Mutating a nanobody against the methyltransferase RsmD

The target is RsmD from Clostridia, an enzyme that methylates a guanine in 16S ribosomal RNA. The sequence used may cover just one domain.

Target sequence: MRIIGGKHKGRKLRSFDGTDVRPTSDRAREALFNIFQTKIFGCDFYDGFCGSGAVGIEALSRGANVVMTDISPLSVKLTNENLAMIAEKAEVAESDCLKYLSNTKKRFDIIFLDPPYATDLGKKALAVVSCRGLLKEGGFAIFESDKEYVEAFDEIAFIRSRKYGKAIFNIYGKK

Starting nanobody: QVQLVESGGGLVQPGRSLRLSCAASGYDKPFQYMAWYRQAPGKQRELVASIFSGGFTYYADSVKGRFTISRDNGKNTVYLQMNSLKPEDTAVYYCNVDLSDYWGQGTQVTVSS

Co-folded model of the target and the binder:
């Protein structure tokens, strides 16, 4: 798995089981960051299901201020190891995404949500983002799923979905 | 197949106004989100204003109170009324719909005394 852009472009990151990132994964991550390339530098970015930190660290490399959470202590450990490998620091917390979003006093320019596909965690997280007003003006929330998800919310609005292989990015914007 | 045609740019003195238009074609459903971006020489493309189909708008701080975004859903067209233009507004202006990868040629706005 390689960082695609920004300060740390080309640096290799560890994934679970020590395997390298496949080209399709890199392509999907490149496509994701192309969606908000005009906004990423200097923005406040939240990665709610950070896993190995691939997305959050990509954002960091592109100049974002990043918060990453994952409920798994193994994920938090791997993310911190990847940050250390590139000599960077970021807020990484072992936390349930819904609990974090329900209690945080922070607001974000970009919120990224990649929960396990067989759960309702992404839908619930979008609802919390809306009801607590967690997006800054001009901000976006992106929910990665295996099928298009279109829902009406009070404070965020669906814009479109983008498909890359099996991954679908459902993009919402601050109203 | 989405085609975007920006128009309405030009050379104007500071304090004057311009109205930009962007016609979108090749799309068979209503756009949910339409936006104006600009790019000055040597700078990254930046969001200037956006509008949802429901009428909710966003403006960058640098243009608030001077620029107004509007849309005609029947014609798939987005407009940018630019009042009190400053030299800092000099850029190529681009529209975008639904955060797509499609970009037009843009329209040049130059504000100079």

Numbering runs sequentially along each chain, not by an antibody scheme. All structures and effects here are computed, and none is measured by experiment.

The target's site centres on strands carrying F140, A157 to R160, R162, I171, G173 and K174. Beside them lie I35 in a helix and T38, E137, G138 and K175 in loops. The nanobody approaches with all three binding loops (CDR1, CDR2 and CDR3), while its framework residues Y37 and R45 rest on target T38.

Each variant is made from, and compared with, the reference, meaning the best design so far. Mutated positions always belong to the binder.

How is binding affected by Y to F at position 33?

Prediction: Negatively. In CDR1, either ring lies against target F140 and I159. The only chemical difference is the hydroxyl, so it appears useful, although the contacts do not show why.

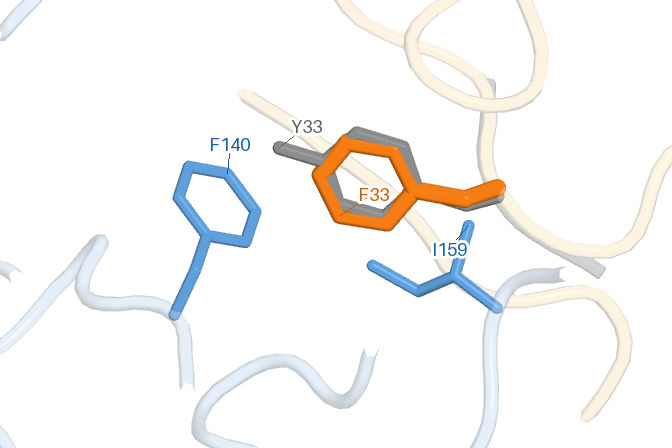
Y to F at position 33 beside target F140 and I159, with the old side chain gray, the new one orange and target residues blue. Dashes in these pictures mark polar contacts in a single prediction; the text follows the consensus of the predictions, so the two can differ.

Is binding worse or better with L to I at position 99 and D to S at position 101?

Prediction: Much worse, with no reliable docking. In CDR3, L99 sits against target F140 and I159 and hydrogen-bonds through its backbone to target R162, which forms a salt bridge with binder D101. Isoleucine branches closer to the backbone and serine has no charge, so either could be responsible.

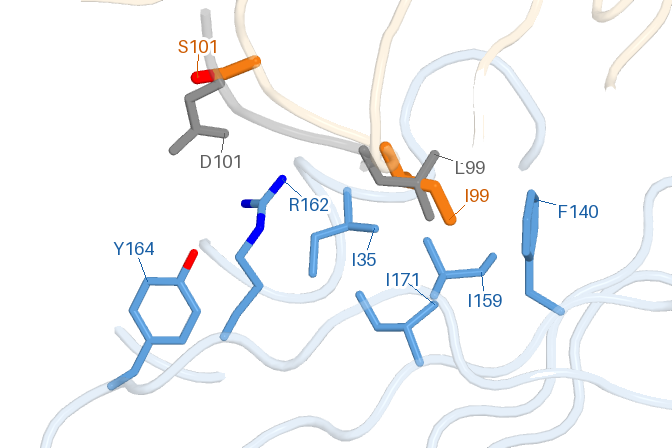
L to I at position 99 and D to S at position 101, with target I35, F140, I159 and R162.

Describe the change in affinity from Y to E at position 58 and D to N at position 98.

Prediction: Affinity falls sharply, and the binder's placement becomes uncertain. Y58 in CDR2 covers target E137 and G138, where a glutamate might be repelled. D98 in CDR3, which has a backbone hydrogen bond to target R160, loses its charge at the same time.

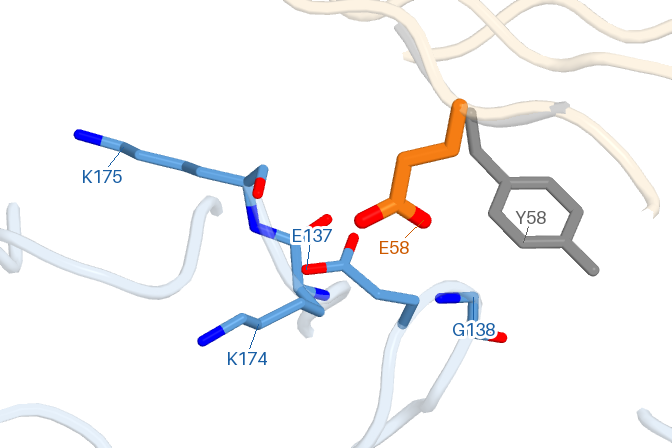
Y to E at position 58, overlaid on the reference pose, with target E137, G138, K174 and K175.

Statement: Y to F at position 33 with F to S at position 52 would impair recognition of the target. True?

Prediction: True, and severely, as no convincing complex forms. F52 in CDR2 spans target A157, I159, G173 and K174, a surface serine is too small to cover. F33 alone still docks, which suggests that losing the ring at 52 adds to the damage.

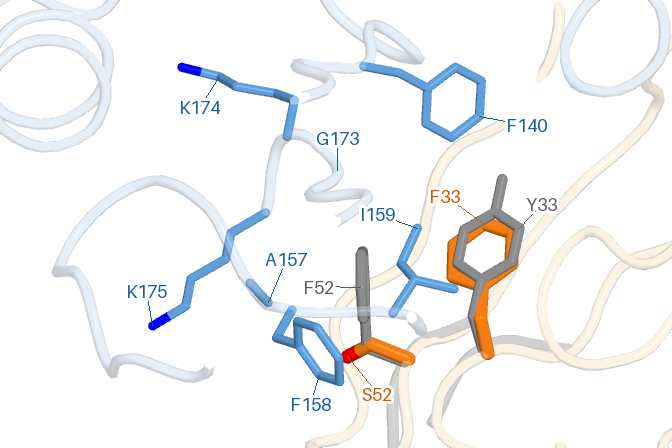
Y to F at position 33 and F to S at position 52, overlaid on the reference pose, with target F140, A157, I159 and G173.

How is binding affected by Q to N at position 32?

Prediction: Positively. Q32 in CDR1 simply leans on target I159. Asparagine keeps that contact and adds a hydrogen bond to the I159 backbone, probably because its shorter reach places the amide well. Binder D98 also settles against target R160. This variant becomes the reference.

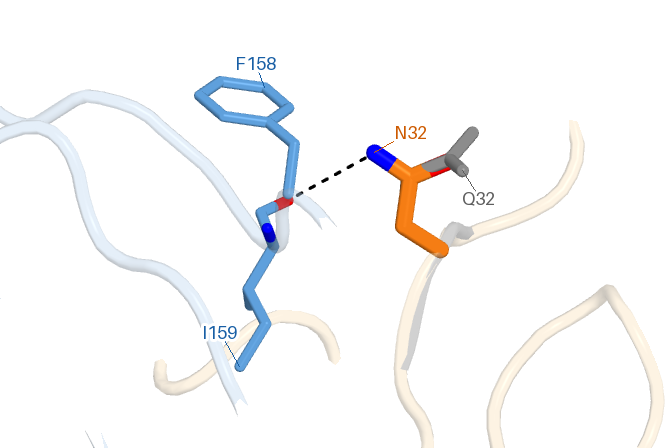
Q to N at position 32, with target F158 and I159.

Is binding worse or better with S to K at position 100 and D to N at position 101?

Prediction: Far worse, without a dependable binding mode. In CDR3, S100 only grazes target R160, while D101 pairs with target R162. Adding a positive charge and removing a negative one plausibly both work against these arginines.

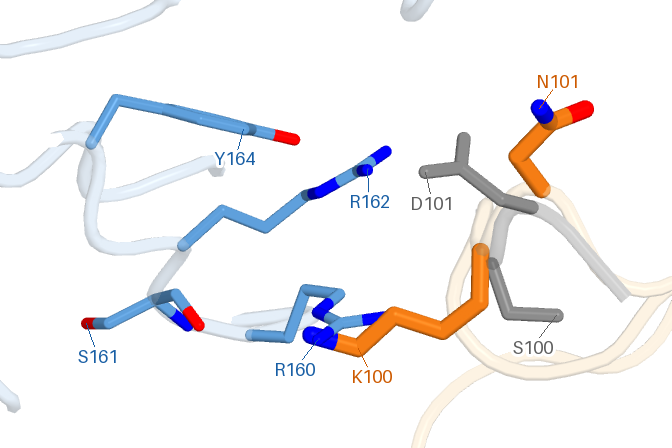
S to K at position 100 and D to N at position 101, overlaid on the reference pose, with target R160 and R162.

Describe the change in affinity from F to L at position 56 and Y to G at position 58.

Prediction: Affinity drops steeply, and the model cannot place the binder with confidence. CDR2 loses both the ring lying on target K175 and the one covering target E137 and G138. Glycine may also loosen the backbone, but the two mutations cannot be judged separately.

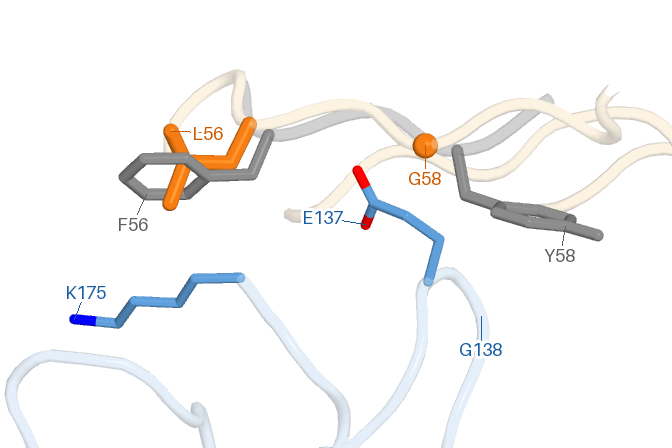
F to L at position 56 and Y to G at position 58, with target E137, G138 and K175.

Statement: D to S at position 98 would impair recognition. True?

Prediction: True, recognition is impaired. Serine still rests on target R160 and makes a backbone hydrogen bond to it, and binder L99 now reaches target I35. Aspartate's negative charge may suit this arginine-rich stretch, even though D98 shows no salt bridge.

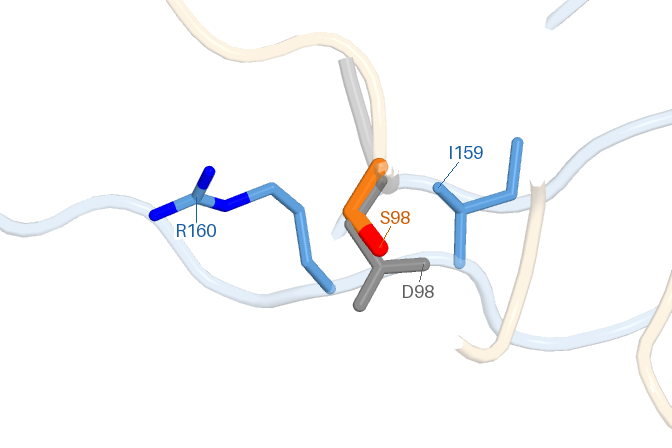
D to S at position 98, with target I159 and R160.

How is binding affected by Y to P at position 33?

Prediction: Very negatively, with no trustworthy fit. Proline removes the aromatic ring that meets target F140 and I159. It also constrains the backbone, which could distort CDR1 right beside binder N32.

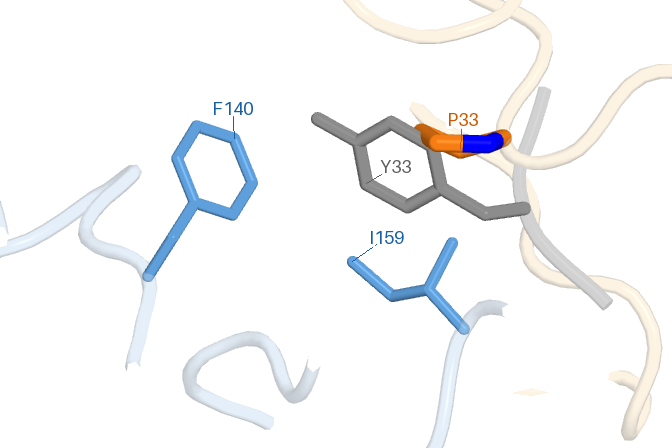
Y to P at position 33, with target F140 and I159.

Is binding worse or better with Y to F at position 33 and L to Y at position 99?

Prediction: Much worse, and the docking is unresolved. Y33 and L99 share the hydrophobic patch at target F140 and I159. A second ring may crowd it, compounding a mutation at 33 that is already unfavorable alone.

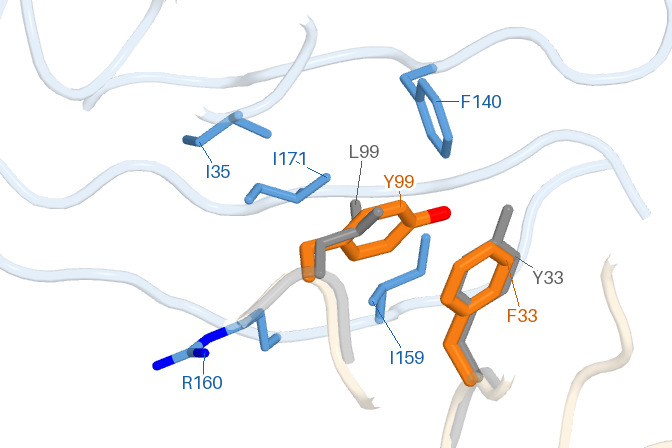
Y to F at position 33 and L to Y at position 99, overlaid on the reference pose, with target I35, F140 and I159.

Describe the change in affinity from P to T at position 30 and F to L at position 52.

Prediction: Affinity falls a long way, and no clear binding mode emerges. P30 in CDR1 has no lasting contact with the target, whereas F52 covers target A157, I159 and G173. Leucine may be a poor substitute for a flat ring there, though a change in CDR1 shape could also contribute.

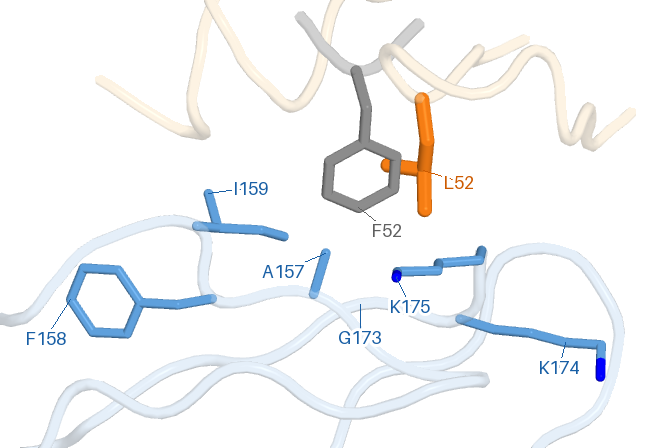
F to L at position 52, with target A157, I159, G173 and K174.

Statement: D to G at position 98 would impair recognition. True?

Prediction: True, and strongly. Glycine makes a backbone hydrogen bond to target R160, and binder N32 gains one to the backbone of target F158, but the side-chain packing on R160 is gone. Together with the milder result for serine, this suggests that both packing and charge matter at 98.

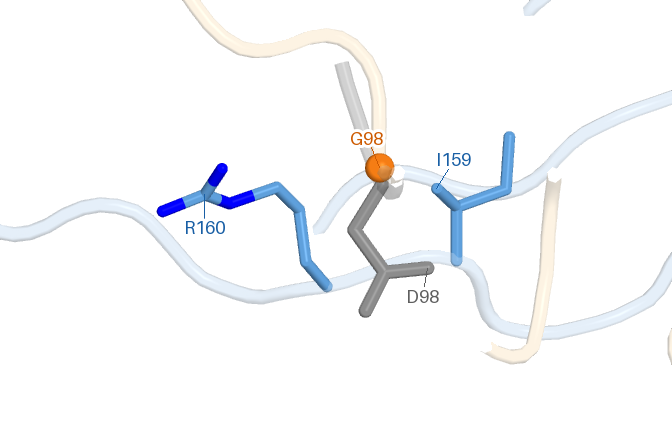
D to G at position 98, with target I159 and R160.

How is binding affected by F to I at position 56 and Y to K at position 58?

Prediction: Very negatively. I56 stays against target K175. K58 forms a salt bridge with target E137, touches K175 and hydrogen-bonds to its backbone, and CDR3 gains contacts with target I35, I159 and R160. These gains do not explain the result. Perhaps exposed polar bonds cannot repay the loss of two rings and the packing on target G138.

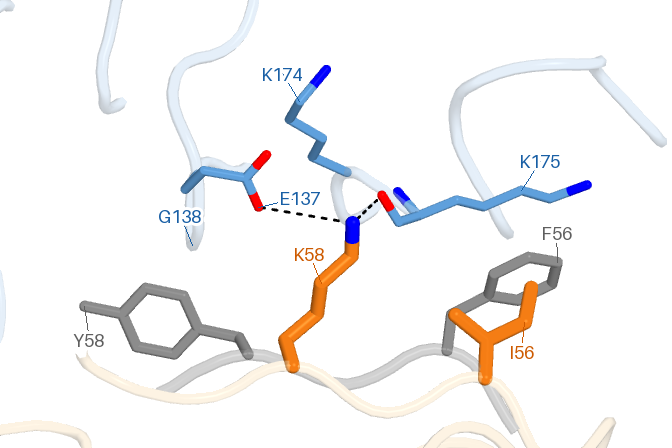
F to I at position 56 and Y to K at position 58, with target E137, G138 and K175.

Is binding worse or better with F to N at position 52 and D to E at position 98?

Prediction: Far worse, with the binder's position left in doubt. Asparagine offers a small polar group to the nonpolar surface of target A157, I159 and G173. Glutamate keeps the charge near target R160 but is longer. Either could upset the fit.

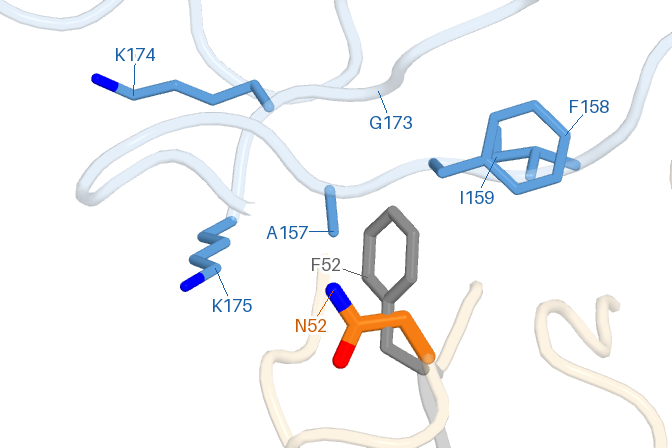
F to N at position 52, overlaid on the reference pose, with target A157, I159, G173 and K174.

Describe the change in affinity from Y to M at position 33 and F to I at position 56.

Prediction: Affinity falls heavily, and no credible complex appears. Nonaromatic side chains replace the rings on target F140 and I159 and on target K175. I56 still docks when paired with K58, which casts some suspicion on methionine without isolating it.

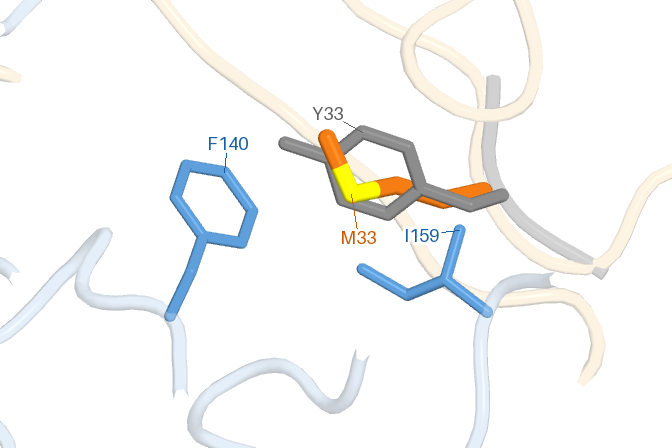
Y to M at position 33, with target F140 and I159.

Statement: P to V at position 30 with F to H at position 56 would impair recognition. True?

Prediction: Not true; recognition improves. V30, like proline, makes no steady contact, and H56 lies on target K175 as phenylalanine does. The contacts therefore leave the gain unexplained. A more polar ring may suit this lysine, or valine may relax CDR1. Both mutations pass into the reference.

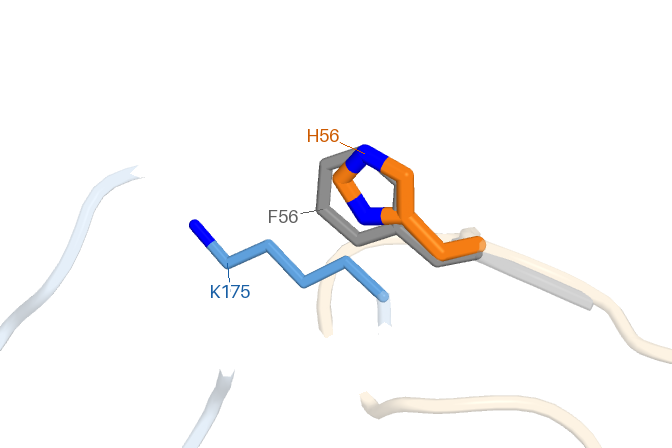
F to H at position 56, with target K175.

How is binding affected by N to R at position 32 and Y to F at position 33?

Prediction: Negatively. R32 lies along target F158 and I159 but lacks asparagine's hydrogen bond to the I159 backbone. F33 keeps its neighbors, target F140 and I159, while binder L99 loses its backbone bond to target R162. Since F33 is unfavorable alone in the starting design, arginine's share of the loss is unclear.

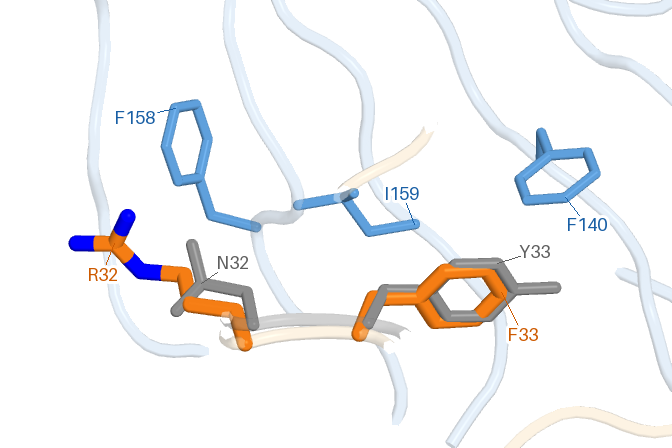
N to R at position 32 and Y to F at position 33, with target F140, F158 and I159.

The best design carries P to V at position 30, Q to N at position 32 and F to H at position 56. Its interface is modelled with confidence, and it is predicted to bind far better than the starting nanobody.

Final nanobody: QVQLVESGGGLVQPGRSLRLSCAASGYDKVFNYMAWYRQAPGKQRELVASIFSGGHTYYADSVKGRFTISRDNGKNTVYLQMNSLKPEDTAVYYCNVDLSDYWGQGTQVTVSS

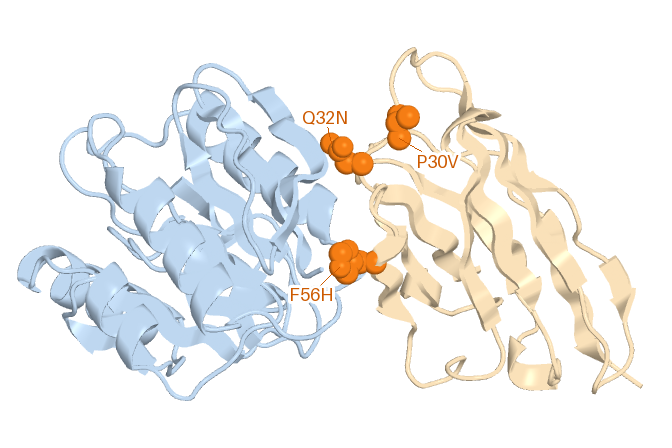
The final complex, with the target pale blue, the binder pale orange and side chains that differ from the start as orange spheres.

The predictions favor a binder that surrounds target I159 with well-fitted side chains. In the binder, that means tyrosine at 33 and leucine at 99 against target F140 and I159, phenylalanine at 52 across target A157 to K175 by way of I159, G173 and K174, and asparagine at 32 bonding to the I159 backbone. They also favor aspartates at binder positions 98 and 101, facing target R160 and R162. At the edge, they favor rings: histidine at 56 on target K175, accompanied by valine at 30, and tyrosine at 58 over target E137 and G138. The evidence is firmest for 32, 33 and 98, the only positions mutated alone.

The changes to avoid, by these predictions, are replacing the interface rings with nonaromatic side chains, removing the hydroxyl at 33, reshaping L99 and stripping negative charge from CDR3. An extra hydrogen bond or salt bridge does not by itself ensure stronger predicted binding.